An exposed phenylalanine sits on a helix of the target, a YraN family protein from Sneathiella, among other hydrophobic side chains and several arginines and lysines.

Target sequence: MTADQLESKRLHFKKGQRAETVAAFYLRLKGYRIVARQLKTPQGEIDIIAKKGQTLIAVEVKFRPSLEEGLLAVSQLQQQRISRALCNLTAKKSQYSQMDLRHDVIVVRNFKSRPIHVKNAW

Starting 86-residue minibinder: DEDDFISAKELKEFVGGDPDLLDKIRKQFGAFLSDDGDITAASVRSGKAAKKLSSPDAAVAERAWRRFMKEVVKEVRRQRRRRRRQ

Modelled complex:
Amino acid sequence: MTADQLESKRLHFKKGQRAETVAAFYLRLKGYRIVARQLKTPQGEIDIIAKKGQTLIAVEVKFRPSLEEGLLAVSQLQQQRISRALCNLTAKKSQYSQMDLRHDVIVVRNFKSRPIHVKNAW
Amino acid sequence: DEDDFISAKELKEFVGGDPDLLDKIRKQFGAFLSDDGDITAASVRSGKAAKKLSSPDAAVAERAWRRFMKEVVKEVRRQRRRRRRQ
């Protein structure tokens, strides 16, 4: 791997972290409370877990130029892993056992445009 | 990079450093970002999402977000300059 390729990977990783932080901020402006970020479990990893009212959401954040590209970037395998991880969290923590579960995607296209929040993405 | 936009750490510090500021921003700005304008996977498949994203309400929300983010970047840069002068 060349030095240019390594730098490109590092820049992409930084942009992904910025996108996740922008998405979390956007959710807070919409009234969500952030429960956790970058939750790693044996079942999978969830970028953001948030709640509002009686709804607990798992949010996958994608940094892509368009809504369609962002949605296509979430594979069925990743969807299954996130769903299992969220379900396992509610099984372990009784405070979430009565909540309605939802799986959302936030597509961050760039850092100047408003994020696109897709509810019930799967 | 960091010169084009604020870092994740800086945004966290800005938002988390003053909970009253976050509440004030949410009151003034959140009306334009309400869940009523949200998109679903079904609406993407049906083409209805494109109409929502092209609507006058979406255009207002987009302009408000851009204006807000410009002010956040300005304030973070101002705080950097003040700390270096101290």

The binder's helices gather around this residue, target Phe25, while a binder loop pairs backbone to backbone with target His117 and Lys119. All structures and binding outcomes here are predictions, with no experiment behind them. Each mutant changes the binder and is compared with the incumbent, the best design so far.

## Mutant 1: position 33

The change is phenylalanine in place of Leu33; its predicted classification is affinity-enhancing. This loop residue keeps its packing against target Tyr26 and Leu29 and now reaches Arg114. The broader ring probably covers the patch better. The mutant becomes the incumbent.

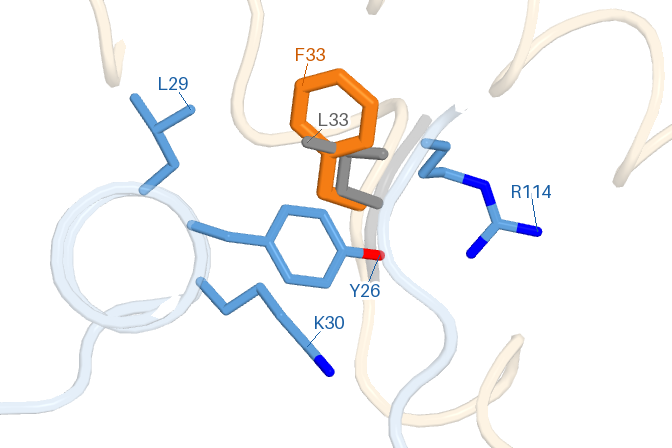
Phenylalanine in place of Leu33 near target Tyr26, Leu29 and Arg114, with the old side chain gray, the new one orange and target residues blue. Only one of the repeated predictions is pictured each time, with dashes for its possible hydrogen bonds; the discussion ignores those that don't recur across predictions.

## Mutant 2: positions 8, 15 and 30

With isoleucine in place of Ala8, leucine in place of Val15 and alanine in place of Gly30, the binder's predicted hold loosens greatly. In the first helix, Ile8 adds contact with target Arg18 and Leu15 with Arg28, while position 30 loses a faint touch on Leu29. The blame cannot be assigned from this mutant alone.

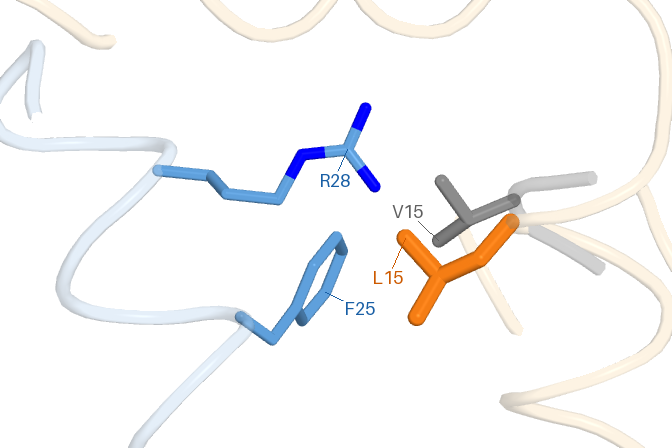
Leucine in place of Val15, beside target Phe25 and Arg28.

## Mutant 3: position 16

Binding-wise, the variant with glutamate in place of Gly16 is predicted to be impaired. The first-helix glycine makes no steady contact, and glutamate only grazes target Arg28. An opposite charge nearby does not guarantee a salt bridge.

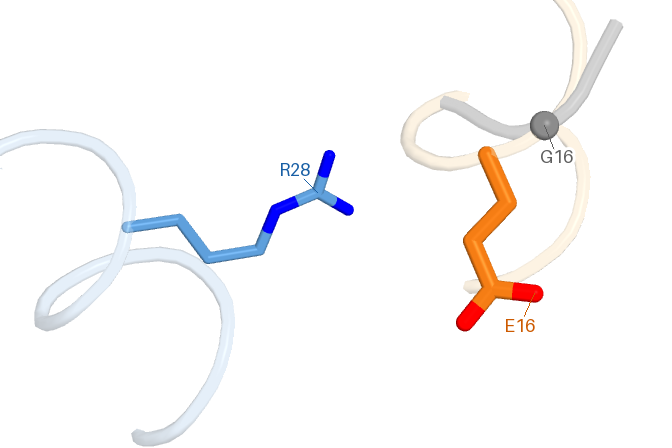
Glutamate in place of Gly16, with target Arg28.

## Mutant 4: position 8

In this model, isoleucine in place of Ala8 appears to leave the binder worse at binding. It keeps target Gln17 and adds Arg18, but binder Ile25 loses target Leu29. The branched side chain may fit poorly against these polar neighbors. The loss is smaller than in mutant 2, suggesting that the other changes there also cost something.

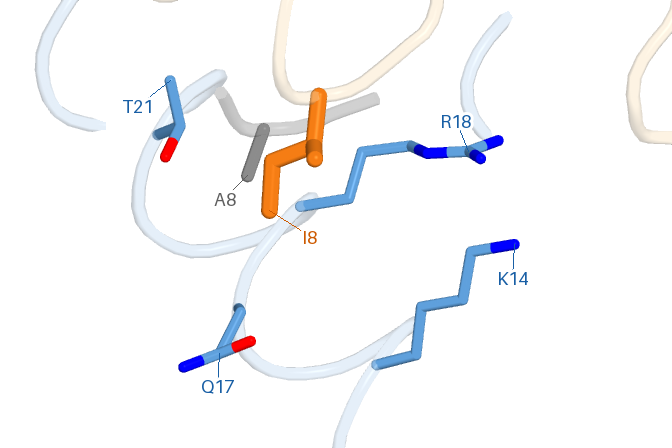
Isoleucine in place of Ala8, near target Gln17, Arg18 and Thr21.

## Mutant 5: positions 5, 8 and 44

Following the introduction of glutamate in place of Phe5, tryptophan in place of Ala8 and phenylalanine in place of Val44, predicted binding is sharply reduced. Position 5 gives up packing on target Arg18 and Phe111, and position 8 trades Gln17 for Arg18. In the third helix, Phe44 adds target Leu67 and Glu68 to Leu71. Losing the Phe5 ring is a plausible cause, though it is not isolated.

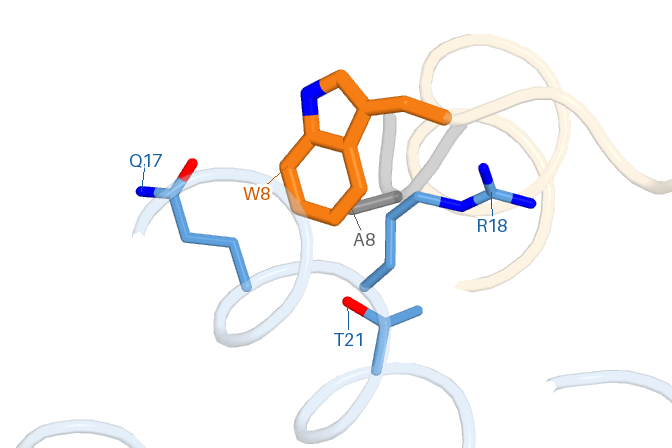
Tryptophan in place of Ala8, near target Gln17, Arg18 and Thr21.

## Mutant 6: positions 16, 26 and 41

The changes are glutamate in place of Gly16, isoleucine in place of Arg26 and proline in place of Ala41; the predicted classification is affinity-enhancing. In the second helix, Ile26 replaces a hydrogen bond to the backbone of target Arg28 with packing on Arg28 and Leu29, and binder Asp23 gains a salt bridge to Arg28. Pro41, in the third helix, lacks an amide hydrogen and loses the backbone bond to target Lys119, but packs on Val118 and Asn120 as well as Ala121.

Glu16 makes no steady contact and was unfavorable alone, so the gain probably comes from one or both of the others. All three carry forward in the new incumbent.

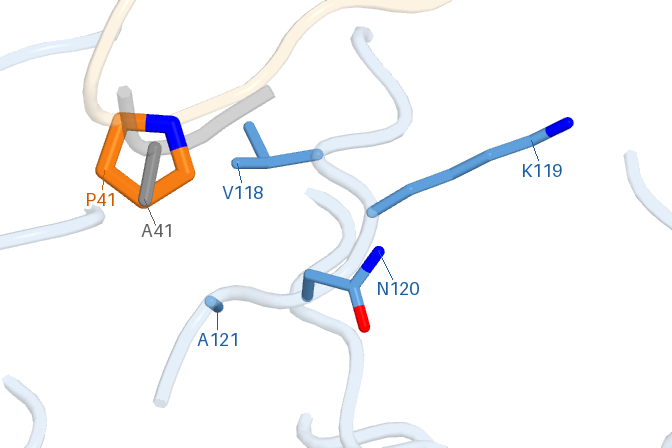
Proline in place of Ala41, alongside target Val118, Lys119, Asn120 and Ala121.

## Mutant 7: position 35

With glutamate in place of Asp35, the modelled hold loosens markedly. The loop aspartate has no steady contact in this incumbent, whereas glutamate forms salt bridges with target Lys52, Arg102 and Lys119 and hydrogen bonds with Lys30 and Tyr32. Neighboring binder Asp36 and Asp38 lose contacts, but the contacts do not explain so large a setback.

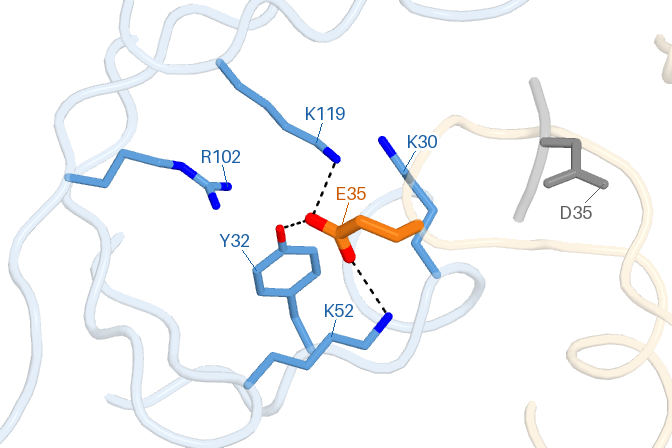
Glutamate in place of Asp35 near target Tyr32, Lys52, Arg102 and Lys119, with the old binder laid onto the new pose.

## Mutant 8: positions 33, 58 and 62

The variant with glutamine in place of Phe33, valine in place of Ala58 and aspartate in place of Glu62 is severely impaired in predicted binding. Gln33 only brushes target Leu29, abandoning Tyr26, Lys30 and Arg114. In the fifth helix, Val58 stays at the fringe of Arg114, while the shorter Asp62 keeps the salt bridge to it but loses packing and a backbone hydrogen bond. Any of these changes could contribute.

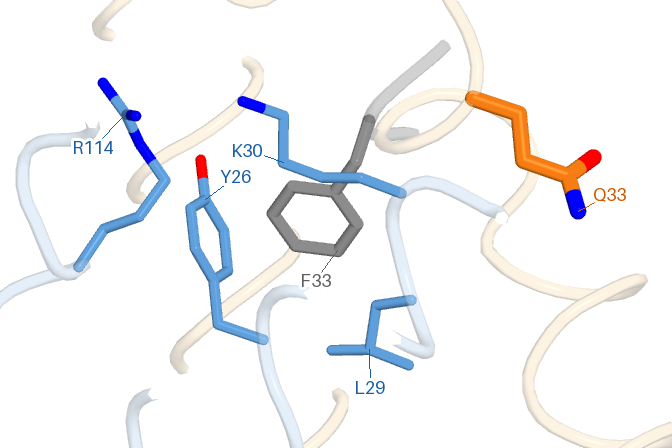
Glutamine in place of Phe33, with target Tyr26, Leu29, Lys30 and Arg114.

## Mutant 9: position 58

In this model, lysine in place of Ala58 appears to leave the binder far worse at binding. Alanine lightly touches target Arg114; lysine has no steady partner. Repulsion between the positive charges may contribute.

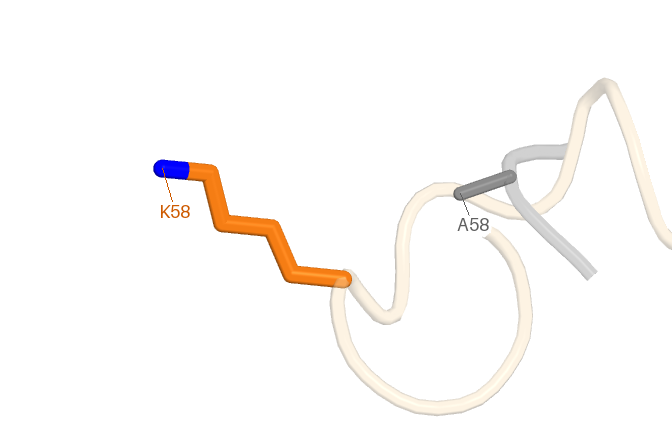
Lysine in place of Ala58, with the old binder laid onto the new pose and no target residue close enough to draw.

## Mutant 10: position 23

With glutamine in place of Asp23, predicted binding is reduced. The second-helix salt bridge to target Arg28 fades to a glancing contact, as expected when a neutral amide replaces a carboxylate.

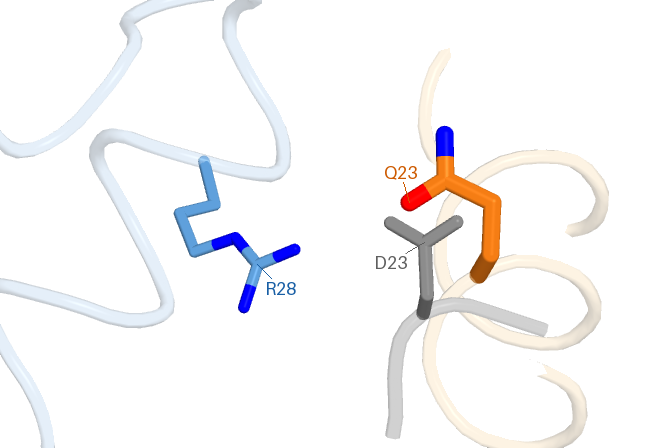
Glutamine in place of Asp23, with target Arg28.

## Mutant 11: position 26

The change is alanine in place of Ile26; its predicted classification is strongly affinity-reducing. Packing on target Arg28 and Leu29 shrinks to a faint touch on Leu29. A methyl group seems to offer too little hydrophobic surface.

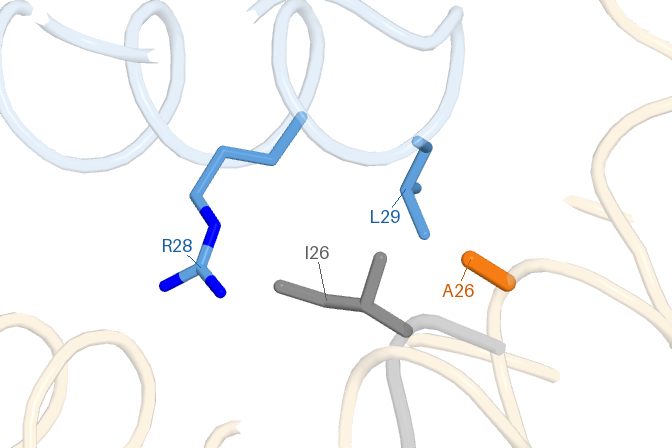
Alanine in place of Ile26, with target Arg28 and Leu29.

## Mutant 12: position 58

With glutamate in place of Ala58, the predicted hold is essentially unchanged. Glu58 gains a salt bridge to target Arg114 while binder Glu62 loses its own, so one partner may simply replace another. The incumbent stays.

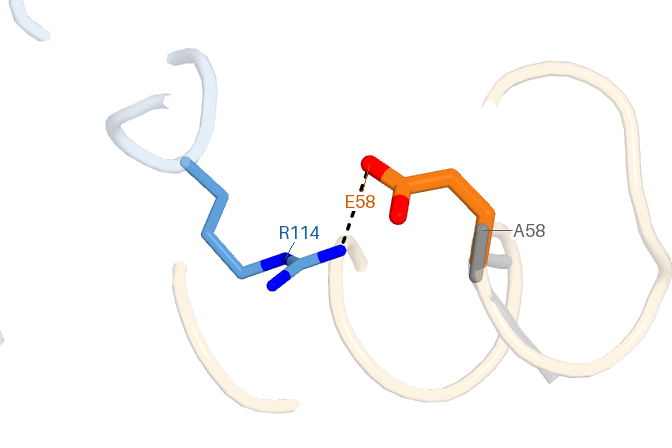
Glutamate in place of Ala58, with target Arg114.

## Mutant 13: position 23

Binding-wise, the variant with tyrosine in place of Asp23 is predicted to be badly impaired. The salt bridge to target Arg28 disappears and the ring finds no steady contact. The pose also shifts, with binder Ile26 losing target Arg28 and binder Phe33 losing target Tyr26.

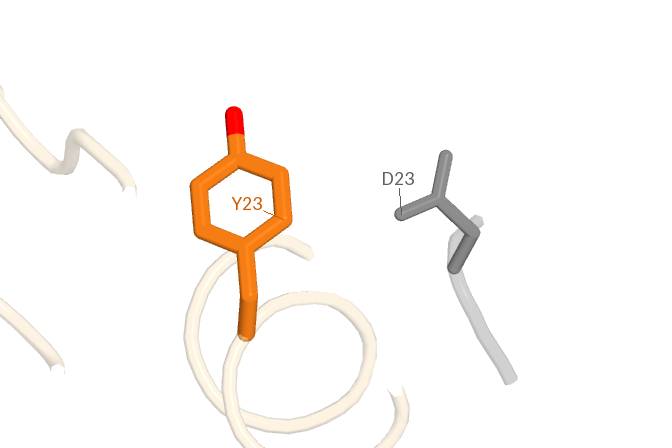
Tyrosine in place of Asp23, with the old binder laid onto the new pose and no target residue close enough to draw.

## Mutant 14: position 26

In this model, threonine in place of Ile26 appears to leave the binder much worse at binding. Threonine still packs on target Arg28 and Leu29, but is smaller and more polar. Together with alanine, it suggests that the amount of hydrophobic surface matters here.

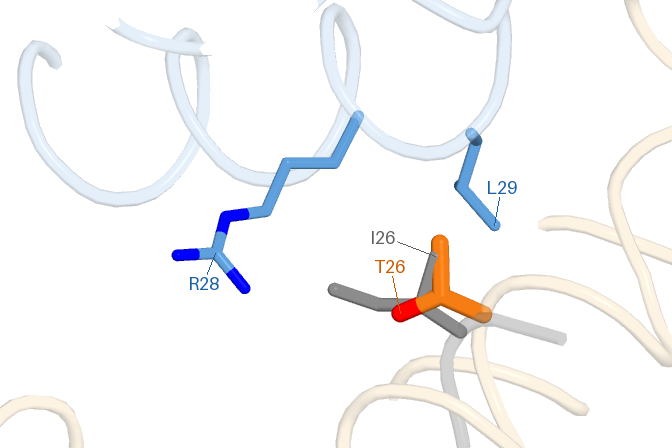
Threonine in place of Ile26, with target Arg28 and Leu29.

## Mutant 15: position 23

With glutamate in place of Asp23, computed binding is greatly reduced. The salt bridge to target Arg28 survives, but binder Leu22 stops packing on that arginine. Charge alone is therefore insufficient, and aspartate's short reach may position Arg28 better.

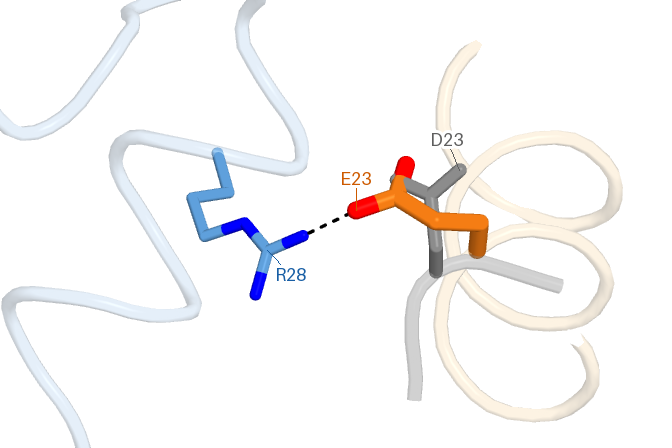
Glutamate in place of Asp23, with target Arg28.

## Mutant 16: position 58

The change is leucine in place of Ala58; its predicted classification is strongly affinity-reducing. Like alanine, leucine only skims target Arg114, so the local contacts explain little. Perhaps added bulk is tolerated here only when it can pair with the arginine.

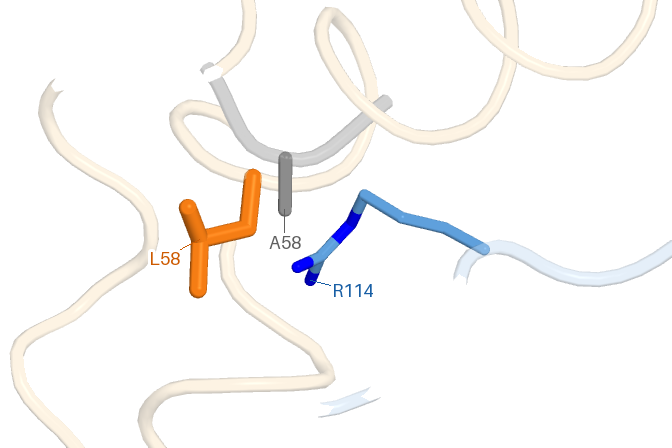
Leucine in place of Ala58, with target Arg114.

## Mutant 17: position 65

With tyrosine in place of Trp65, the modelled hold loosens greatly. This fifth-helix residue keeps packing on target Tyr26, Ser113, Arg114 and Pro115, but loses Val22, Leu29 and the hydrogen bond to the Ser113 backbone. The smaller ring apparently cannot span the target's helix and loop as the indole does.

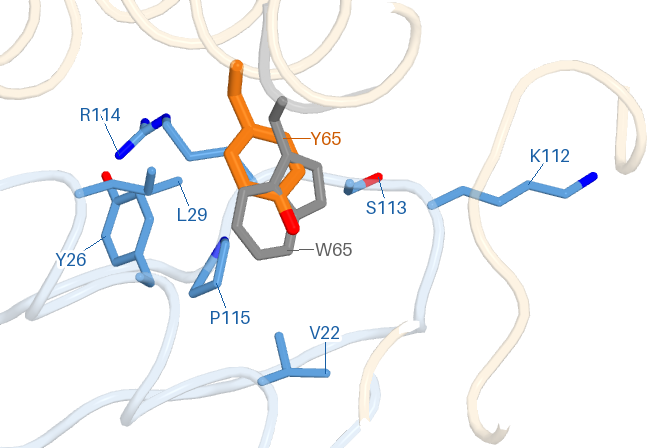
Tyrosine in place of Trp65, among target Val22, Tyr26, Leu29, Ser113, Arg114 and Pro115.

## Mutant 18: position 37

Binding-wise, the variant with leucine in place of Gly37 is predicted to be improved. The loop glycine has no steady contact, whereas leucine packs on target Arg114, plausibly along its aliphatic stem. Binder Asp35 gains salt bridges with target Lys30 and Lys52, and binder Asp38 switches its bridge from Lys119 to Lys30. This mutant becomes the incumbent.

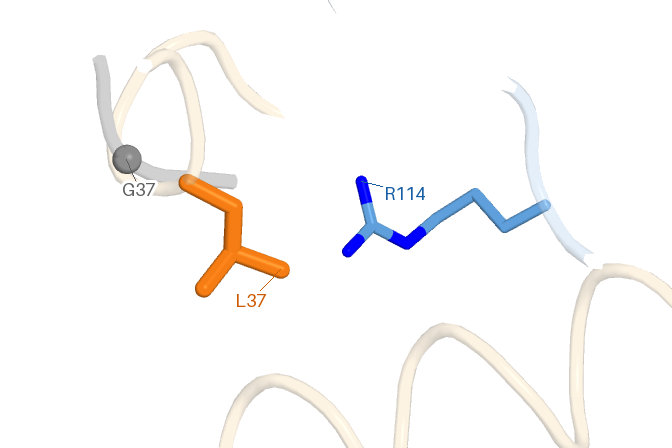
Leucine in place of Gly37, with target Arg114.

## Mutant 19: position 68

In this model, tyrosine in place of Phe68 appears to leave the binder far worse at binding. The fifth-helix ring keeps target Phe25 but loses Leu29, and the Asp23 salt bridge to target Arg28 also goes. The hydroxyl probably suits this nonpolar patch poorly. The change is dropped.

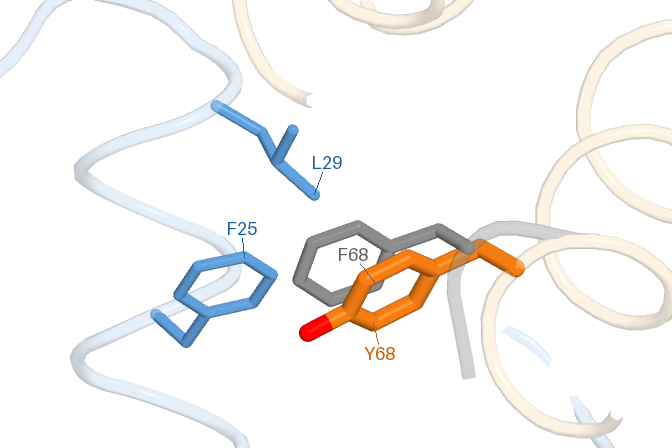
Tyrosine in place of Phe68, with target Phe25 and Leu29.

## What the target wants

The best design is mutant 18, which carries Glu16, Ile26, Phe33, Leu37 and Pro41 and is predicted to bind far better than the start.

Final sequence: DEDDFISAKELKEFVEGDPDLLDKIIKQFGAFFSDDLDITPASVRSGKAAKKLSSPDAAVAERAWRRFMKEVVKEVRRQRRRRRRQ

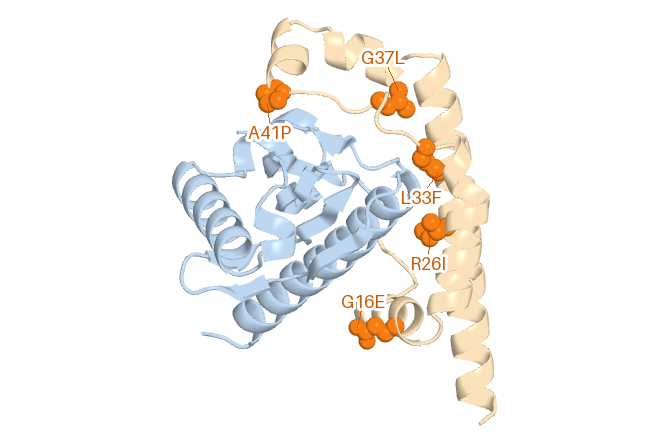
The final complex, with the target pale blue, the binder pale orange and side chains that differ from the start as orange spheres.

The predictions favor a hydrophobic cover over target Phe25, Tyr26 and Leu29. On the binder, that means isoleucine at 26, phenylalanine at 33 and 68, and tryptophan at 65, supported by Leu11, Val15, Leu22 and Val72. Binder Ile39 supplies backbone pairing with target His117 and Lys119, with Pro41 packing alongside.

The target's arginines appear to accept both packing and well-placed acids. Binder Asp23 pairs with Arg28 while Ile26 rests against it, and binder Glu62 pairs with Arg114 while Leu37 rests against it.

The predictions disfavor smaller or more polar side chains in the hydrophobic cover, lengthening Asp23 or Asp35, extra bulk at 8, and lysine or leucine at 58. Additional contacts or salt bridges do not by themselves mean better predicted binding.